# Fitting an antibody to a surface of grease and charge

How do you bind a surface where hydrocarbon and charge sit side by side? Covering a leucine or a valine usually pays, but covering a charged neighbor strips away water that something must replace. That is the problem posed by this largely helical site on a homeodomain-like domain-containing protein from Actinomycetes.

Our target, possibly one domain of that protein: MTVTVEQILSTDITADARAVTAAAVAELDRRADAIAGVPPVPGTPEWEAEQGTDAPLHRETAWRLAAFRIGLAAGLDPLPHLVGLRHTGVSWDTIGRAAGITRQSAHERWAARVSAVVEGRDRAGLQPGARS

Our starting binder, an antibody Fv: VH: QVQLQQSGPRLVRPSQTLSLTCAISGDDVFDPRLLWNWIRQSPSRGLEWLGYTRVGVGVVNDYAVSVKSRITVNPDTSRNQFTLQLNSVTPEDTALYYCARLAFGKPFEYWGQGTLVTVSS VL: QSALTQPASVSGSPGQSITISCTGTSSDVARMDHISWYQQHPDKAPKVLLYYVSKRASGVSSRFSGSKSGNTASLTISGLQAEDQADYHCSSLIWGEPAVFGGGTKLTVL

Modelled complex:
Amino acid sequence: MTVTVEQILSTDITADARAVTAAAVAELDRRADAIAGVPPVPGTPEWEAEQGTDAPLHRETAWRLAAFRIGLAAGLDPLPHLVGLRHTGVSWDTIGRAAGITRQSAHERWAARVSAVVEGRDRAGLQPGARS
Amino acid sequence: QVQLQQSGPRLVRPSQTLSLTCAISGDDVFDPRLLWNWIRQSPSRGLEWLGYTRVGVGVVNDYAVSVKSRITVNPDTSRNQFTLQLNSVTPEDTALYYCARLAFGKPFEYWGQGTLVTVSS
Amino acid sequence: QSALTQPASVSGSPGQSITISCTGTSSDVARMDHISWYQQHPDKAPKVLLYYVSKRASGVSSRFSGSKSGNTASLTISGLQAEDQADYHCSSLIWGEPAVFGGGTKLTVL
């Protein structure tokens, strides 16, 4: 039996779209983990040695950079990883290099979108009496 | 400083939808390394994890089997908040509801203040 | 889904040490490396004490310590004080998986 065009147009695809999204996110995570590395197993001497050092933070930055690069090259929305990179202090120069563009081009492309996320966060944290 | 502020009605009638909001300050709902969770507490069941939303290249959710057919957790990036909707409630859904942040590699460090929701006719 | 079993209650006198257990299933010993512990006073949200079995959260007194043996994690409170009277919860937290909580333990300081 061949479904009709009208049957397709009326089909609820919400669950299907969510499944595709979940698969893409899981694969991106797996690829970023492979490049940036995963933490040592808790309780091992290796894990204990890292506690109190900058290695966990360095690994997280590397992960966000890897995920940003992979996502961008795969045509996925880079903004979530980019906001995280900016929040942790990664420069526009480093972001530009990760994207294969200049610092200036990276800033022009994304700075306003990053700022909009920050403005949304600040608005939620304020009780906006003064914004009449 | 990360703070989670809850809001929503405290009395809900059976068969209706329970809706709660968790507003986030000092952090971003829009971060793929954070899970934004709902957890409830009752004398009979203790702390019970309900589900999370994660906002990365897309939105990913996971829900406890016990509520999976009735629950939706949605992020709102424009308001930096996330919501709980629990459909078709019964008196067994009466509980103290918390939102909580889970960062990669960290415990539940930040919790909302809690909202006691009573489901009663 | 994993289950975590805690004693319903424990008690101790000021100055003593007490231990609260959190036991998982025998088939998943490795998941016990992800145990976190929370203290909850009446009408307050839970507050994290420990994670990864034994790592203290920022600002948590060294009187709180954690350990694990096989499928059992333990929270030890030394130098017991009246303010330690609270509920204590363990949880197994693995990134991207459903969180699991123990049933909770009420600590009474006599």

The structures and the effects on binding are all computed, with none measured. Binder residues are labeled heavy or light, and numbering runs sequentially along each chain. We compare each variant with the working design, meaning the best one so far.

## Heavy CDR1 and CDR2 against the helices

Let's begin with heavy D28F. The aspartate lies against target R121 and forms a salt bridge with it. Modeling this mutation suggests far better binding, and it enters the working design. The phenylalanine still touches R121, but also reaches target V83, H87, V117 and V118. Elsewhere, heavy P32 meets target W63 and light K55 pairs with target E48. Covering that largely nonpolar patch is probably worth more than the lost salt bridge.

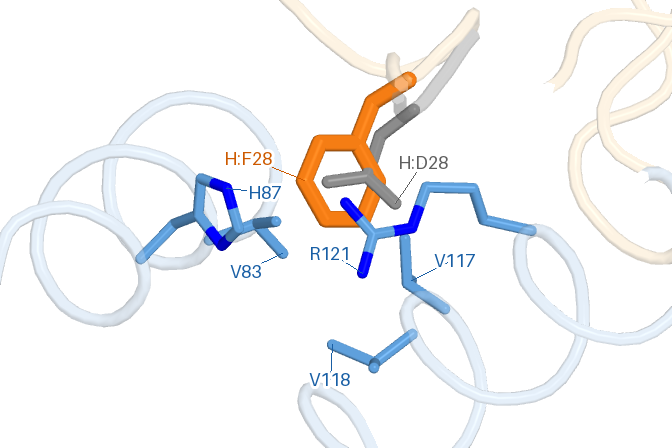
Heavy D28F among target V83, H87, V117, V118 and R121, with the old side chain gray, the new one orange and target residues blue. Only one of the repeated predictions is pictured each time, with dashes for its possible hydrogen bonds; the text follows the consensus of the predictions, so the two can differ.

Next comes heavy V57L, where the valine rests on target L28 and L76. The predicted verdict is worsened binding, so we keep valine. Leucine adds target A24 and V25 to those contacts, while heavy P32 loses target W63. More contact need not mean a better fit, and the longer side chain may shift the loops.

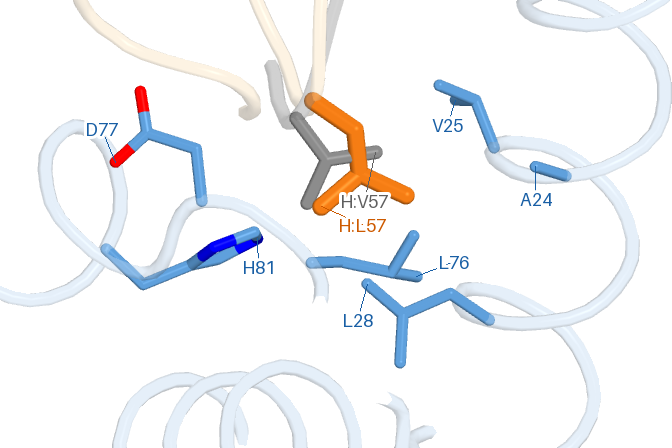
Heavy V57L beside target A24, V25, L28 and L76.

Now take heavy D31P with heavy G58S. The aspartate forms a salt bridge with target R64, and the glycine grazes target T21 and V25. Under this pair, computed binding is far worse, and neither mutation stays. The binder cannot be placed reliably, so we have no new contacts to read. Losing a charge pair while proline constrains the backbone is a plausible cause, though we cannot separate the two mutations.

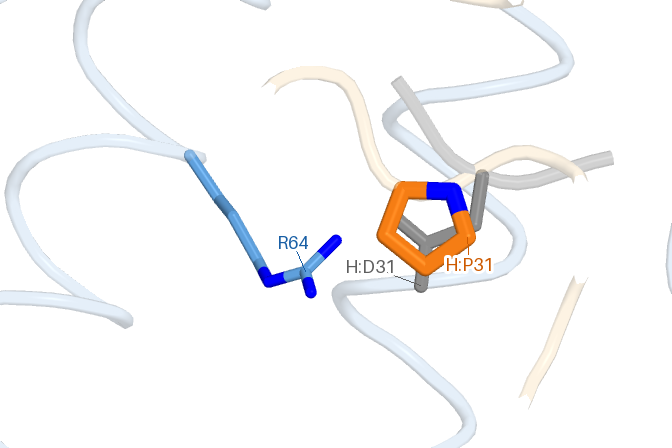
Heavy D31P with target R64.

## The light chain and the rim of the site

Light Y51F removes the hydroxyl from a framework tyrosine lying against target P42. Modeling suggests that the binder retains its affinity, and the working design keeps tyrosine. The phenylalanine only brushes target W47, so neither the hydroxyl nor this contact with P42 seems to contribute much.

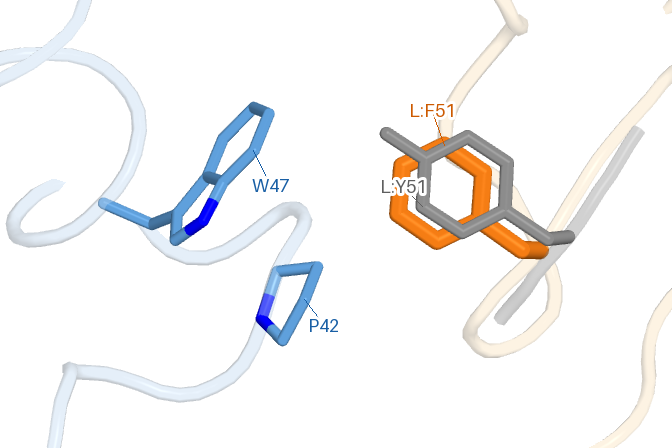
Light Y51F near target P42 and W47.

Heavy D27E lengthens an acidic side chain that just reaches target R121. Following this mutation, predicted binding is essentially unaltered, and we stay with aspartate. Glutamate makes the same glancing contact, apparently gaining nothing from its extra reach.

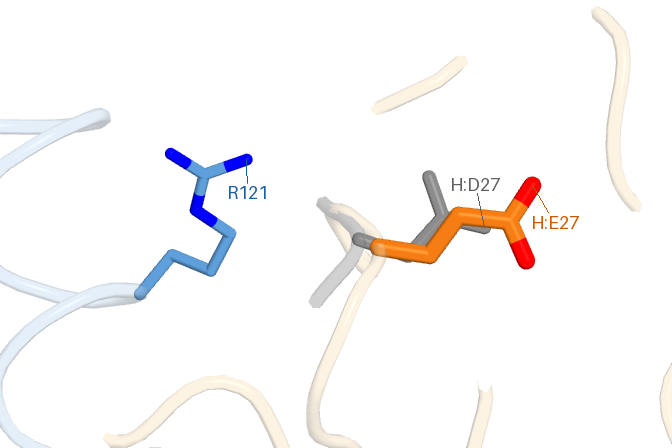
Heavy D27E next to target R121.

What about light Y52N? In the working design, this tyrosine covers target V41 and P42. For this variant, expected binding is lower, so tyrosine remains. Asparagine keeps only P42, heavy P32 leaves target W63, and the salt bridge from light K55 to target E48 disappears. A small polar amide is probably a poor replacement for a ring on this nonpolar stretch of loop.

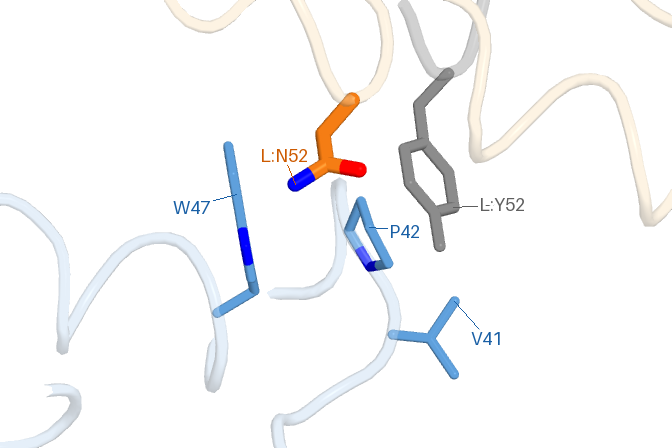
Light Y52N with target V41, P42 and W47.

## Around target V25 and V117

Heavy G56S adds a side chain where glycine skims target P80. The calculation suggests better binding, and we carry serine forward. It settles against target V25, although light K55 loses its salt bridge to target E48. The new contact may explain the gain, and serine may also steady a flexible loop.

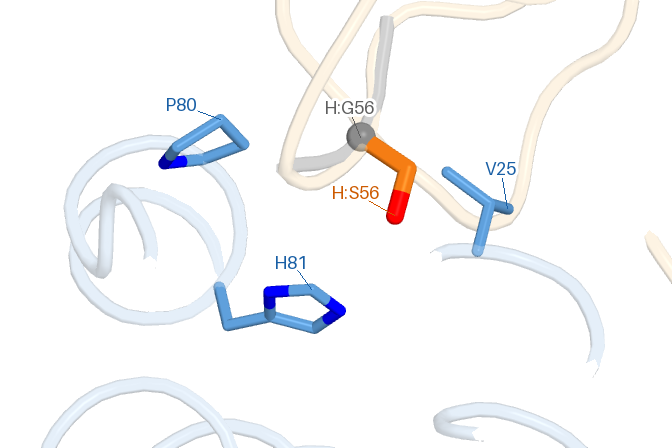
Heavy G56S among target V25, P80 and H81.

With heavy F28L, we replace the ring that spans target V83, H87, V117, V118 and R121. The computed verdict is steady binding, and phenylalanine stays. Leucine holds H87, V117 and R121 while letting go of the other valines. I infer that this position needs hydrophobic bulk, which does not have to be aromatic.

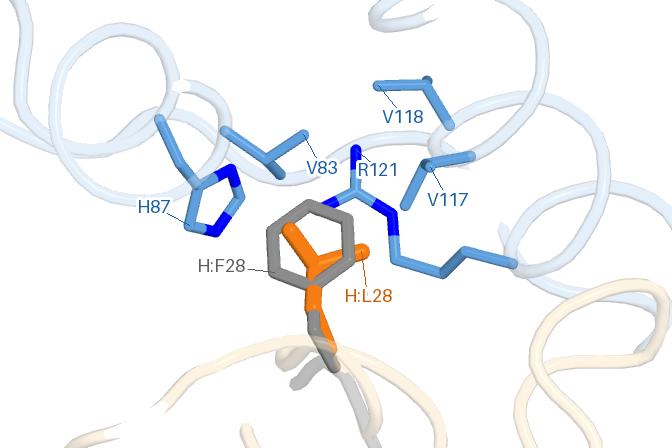
Heavy F28L with target V83, H87, V117, V118 and R121.

## Around target E60 and W47

The next variant combines heavy R33H and heavy V57M. The arginine forms a salt bridge with target E60 and lies along target W63 and R64, while the valine now touches target V25, L28 and L76. Under these mutations, predicted binding is far worse, and we drop both. No dependable bound arrangement emerges. Histidine, shorter and mostly neutral, would struggle to replace that salt bridge, and methionine may fit poorly, as leucine seems to. Either could be responsible.

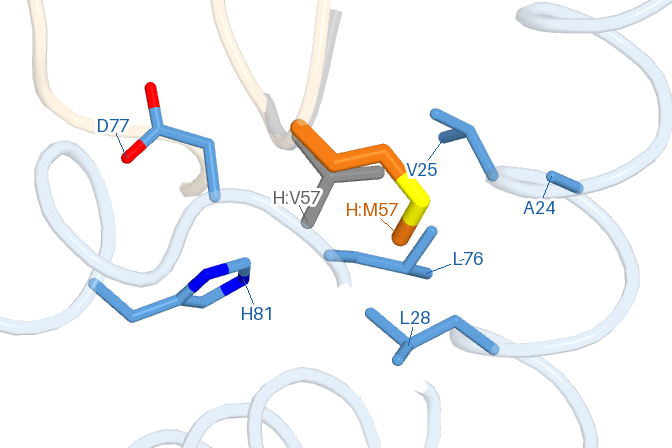
Heavy V57M beside target V25, L28 and L76.

Now consider heavy F104R with light K55V. The phenylalanine, in heavy CDR3, contacts target P39 and E60, and the lysine leans on target W47. Modeling suggests that the binder gains affinity, so both join the working design. The arginine forms a salt bridge with target D33, and the valine sits against target P42 and W47. Heavy T77 also meets target V117, and heavy R33 presses on target E60 while nearing the like charge of target R64. Light Y52 loses contact with W47. Both new side chains seem suited to their surroundings, but the credit belongs to the pair.

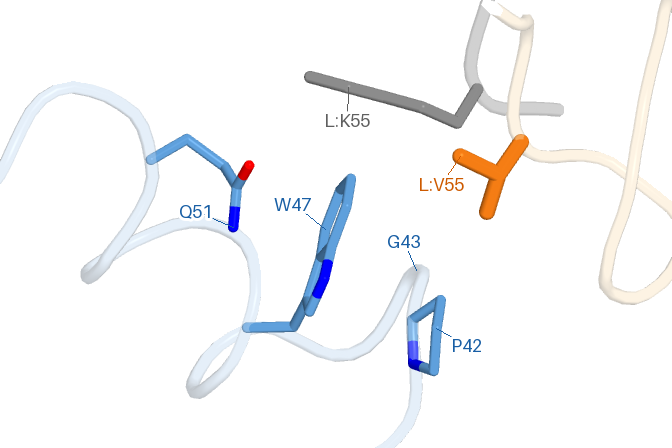
Light K55V near target P42, G43, W47 and Q51.

## Across the heavy-chain footprint

Heavy F28Y and heavy F30W enlarge two rings together. The first covers the patch around target H87 and V117, and the second contacts target L79, P80, V83 and V117. For this pair, computed binding is lower, and both phenylalanines remain. Tyrosine gives up V117, tryptophan gives up V83, and heavy T77 also leaves V117. The added size or polarity probably disturbs a close fit on a shared surface.

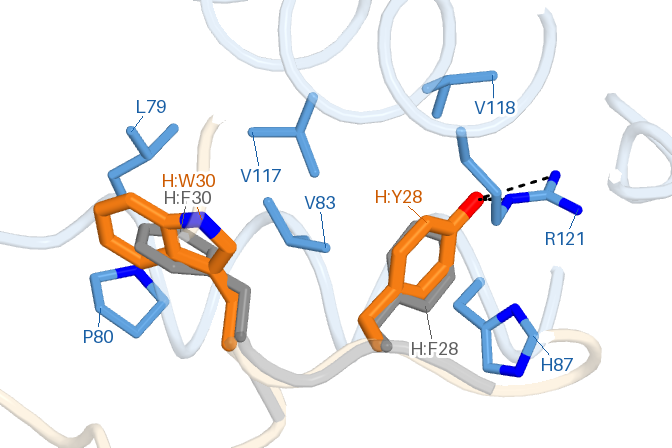
Heavy F28Y and F30W with target L79, P80, V83, H87 and V117.

Next we pair heavy R33W with heavy V60M. The arginine bridges to target E60 and touches target W63 and R64, while the valine rests on target V25. The predicted verdict is greatly worsened binding, so neither is kept. Tryptophan retains the arginine's neighbors but cannot form its salt bridge. Methionine adds target A22 and heavy R104 reaches target W63, yet heavy V57 loses target V25 and L28. The missing charge pair, the disturbed CDR2 packing, or both could account for the fall.

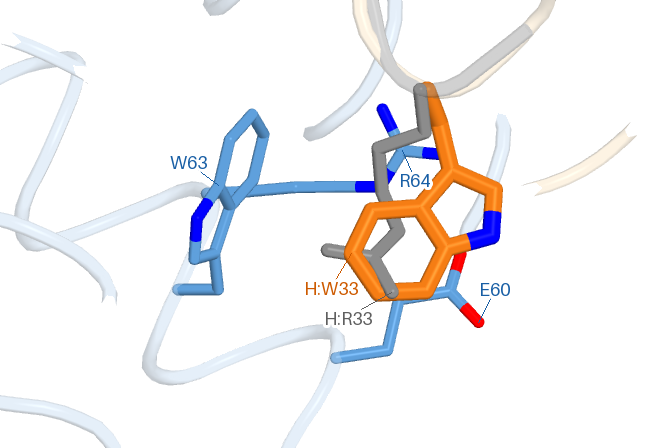
Heavy R33W among target E60, W63 and R64.

Heavy V55W and heavy G58I add bulk where contact is faint: the valine grazes target P80, and the glycine target T21 and V25. Under this combination, modeled binding is far worse, and the working design stands. Tryptophan lands on target L79 and P80, and isoleucine on T21. Notice that heavy F30 loses those same L79 and P80 contacts, while heavy V57 loses target L28. The tryptophan may be displacing a well-seated neighbor, though it is not tested alone.

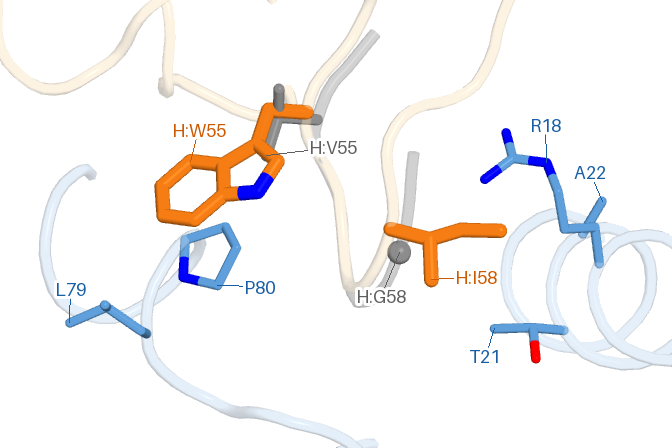
Heavy V55W and G58I near target T21, L79 and P80.

Now we trim side chains with heavy P32A and heavy R54L. The proline sits against target P80 and H81, and the arginine forms a salt bridge with target D29. Modeling suggests that the binder loses affinity, so we take neither. Alanine keeps only H81, leucine scarcely reaches target V25, and heavy V57 slips off V25. Lost packing and a lost charge pair are both reasonable explanations.

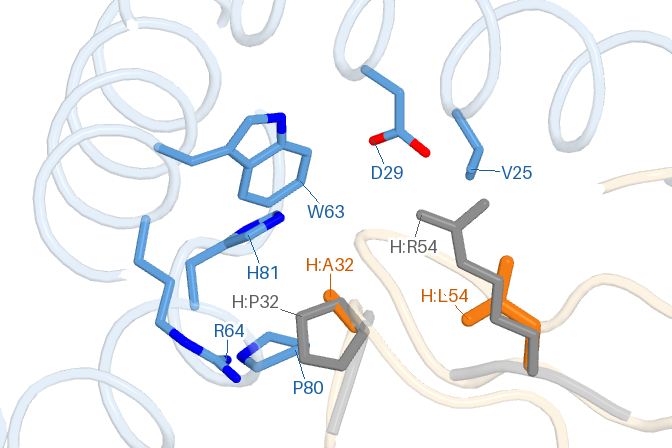
Heavy P32A and R54L with target V25, D29, P80 and H81.

Heavy G58R puts a long, charged side chain where glycine skims target T21 and V25. Following this mutation, predicted binding is about the same, and glycine stays. Arginine lies against T21, while heavy V57 trades target V25 for target D77. There seems to be room here, which hints that the earlier serine and isoleucine variants suffer from their partner mutations, without proving it.

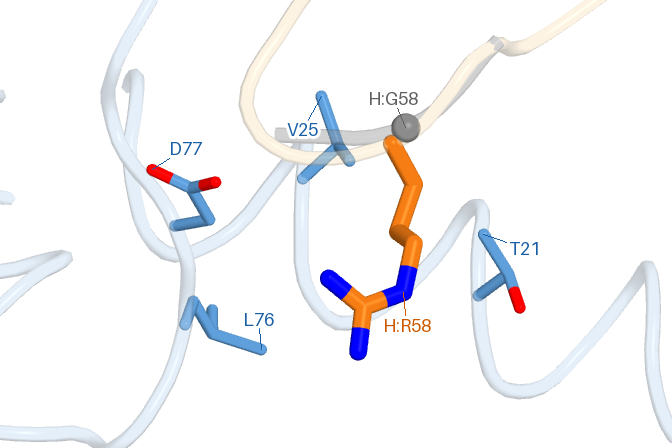
Heavy G58R beside target T21, V25, L76 and D77.

## The whole interface

The best design overall carries heavy D28F, G56S and F104R together with light K55V. It is predicted to bind far better than the start, through a confidently modeled interface.

Its sequence: VH: QVQLQQSGPRLVRPSQTLSLTCAISGDFVFDPRLLWNWIRQSPSRGLEWLGYTRVSVGVVNDYAVSVKSRITVNPDTSRNQFTLQLNSVTPEDTALYYCARLARGKPFEYWGQGTLVTVSS VL: QSALTQPASVSGSPGQSITISCTGTSSDVARMDHISWYQQHPDKAPKVLLYYVSVRASGVSSRFSGSKSGNTASLTISGLQAEDQADYHCSSLIWGEPAVFGGGTKLTVL

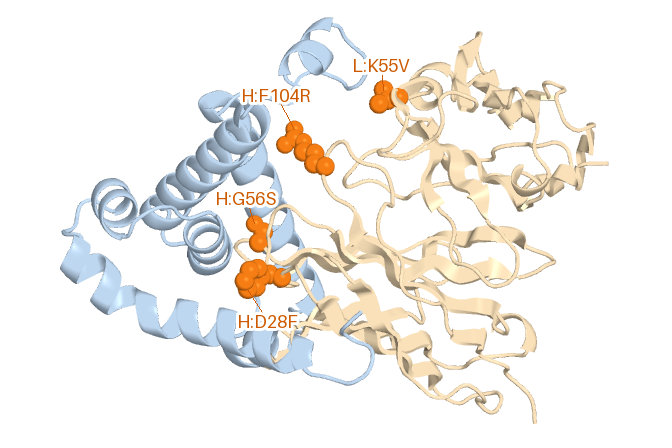
The final complex, with the target pale blue, the binder pale orange and side chains that differ from the start as orange spheres.

So what does this target want? Most clearly, the predictions favor a hydrophobic side chain at heavy 28, phenylalanine or leucine, on the patch around target V117. Beside it, heavy F30 and P32 cover the surface around target P80. In heavy CDR2, they favor compact residues, serine at 56 and valine at 57, near target V25. On the light chain, they favor tyrosine over asparagine at 52, against target V41 and P42.

Around that packing, the favored design matches charges: heavy D31 with target R64, heavy R33 with target E60, and heavy R54 with target D29. Heavy R104 adds a bridge to target D33, accompanied by nonpolar light V55 on target W47. The evidence for all of these comes from paired mutations, so their individual worth is uncertain.

Heavy 27, heavy 58 and light 51 each tolerate the single mutation tried there. Elsewhere, the predictions favor keeping those charge pairs intact and avoiding extra bulk at heavy 30, 55, 57 and 60, where a larger side chain may cost its neighbors their fit.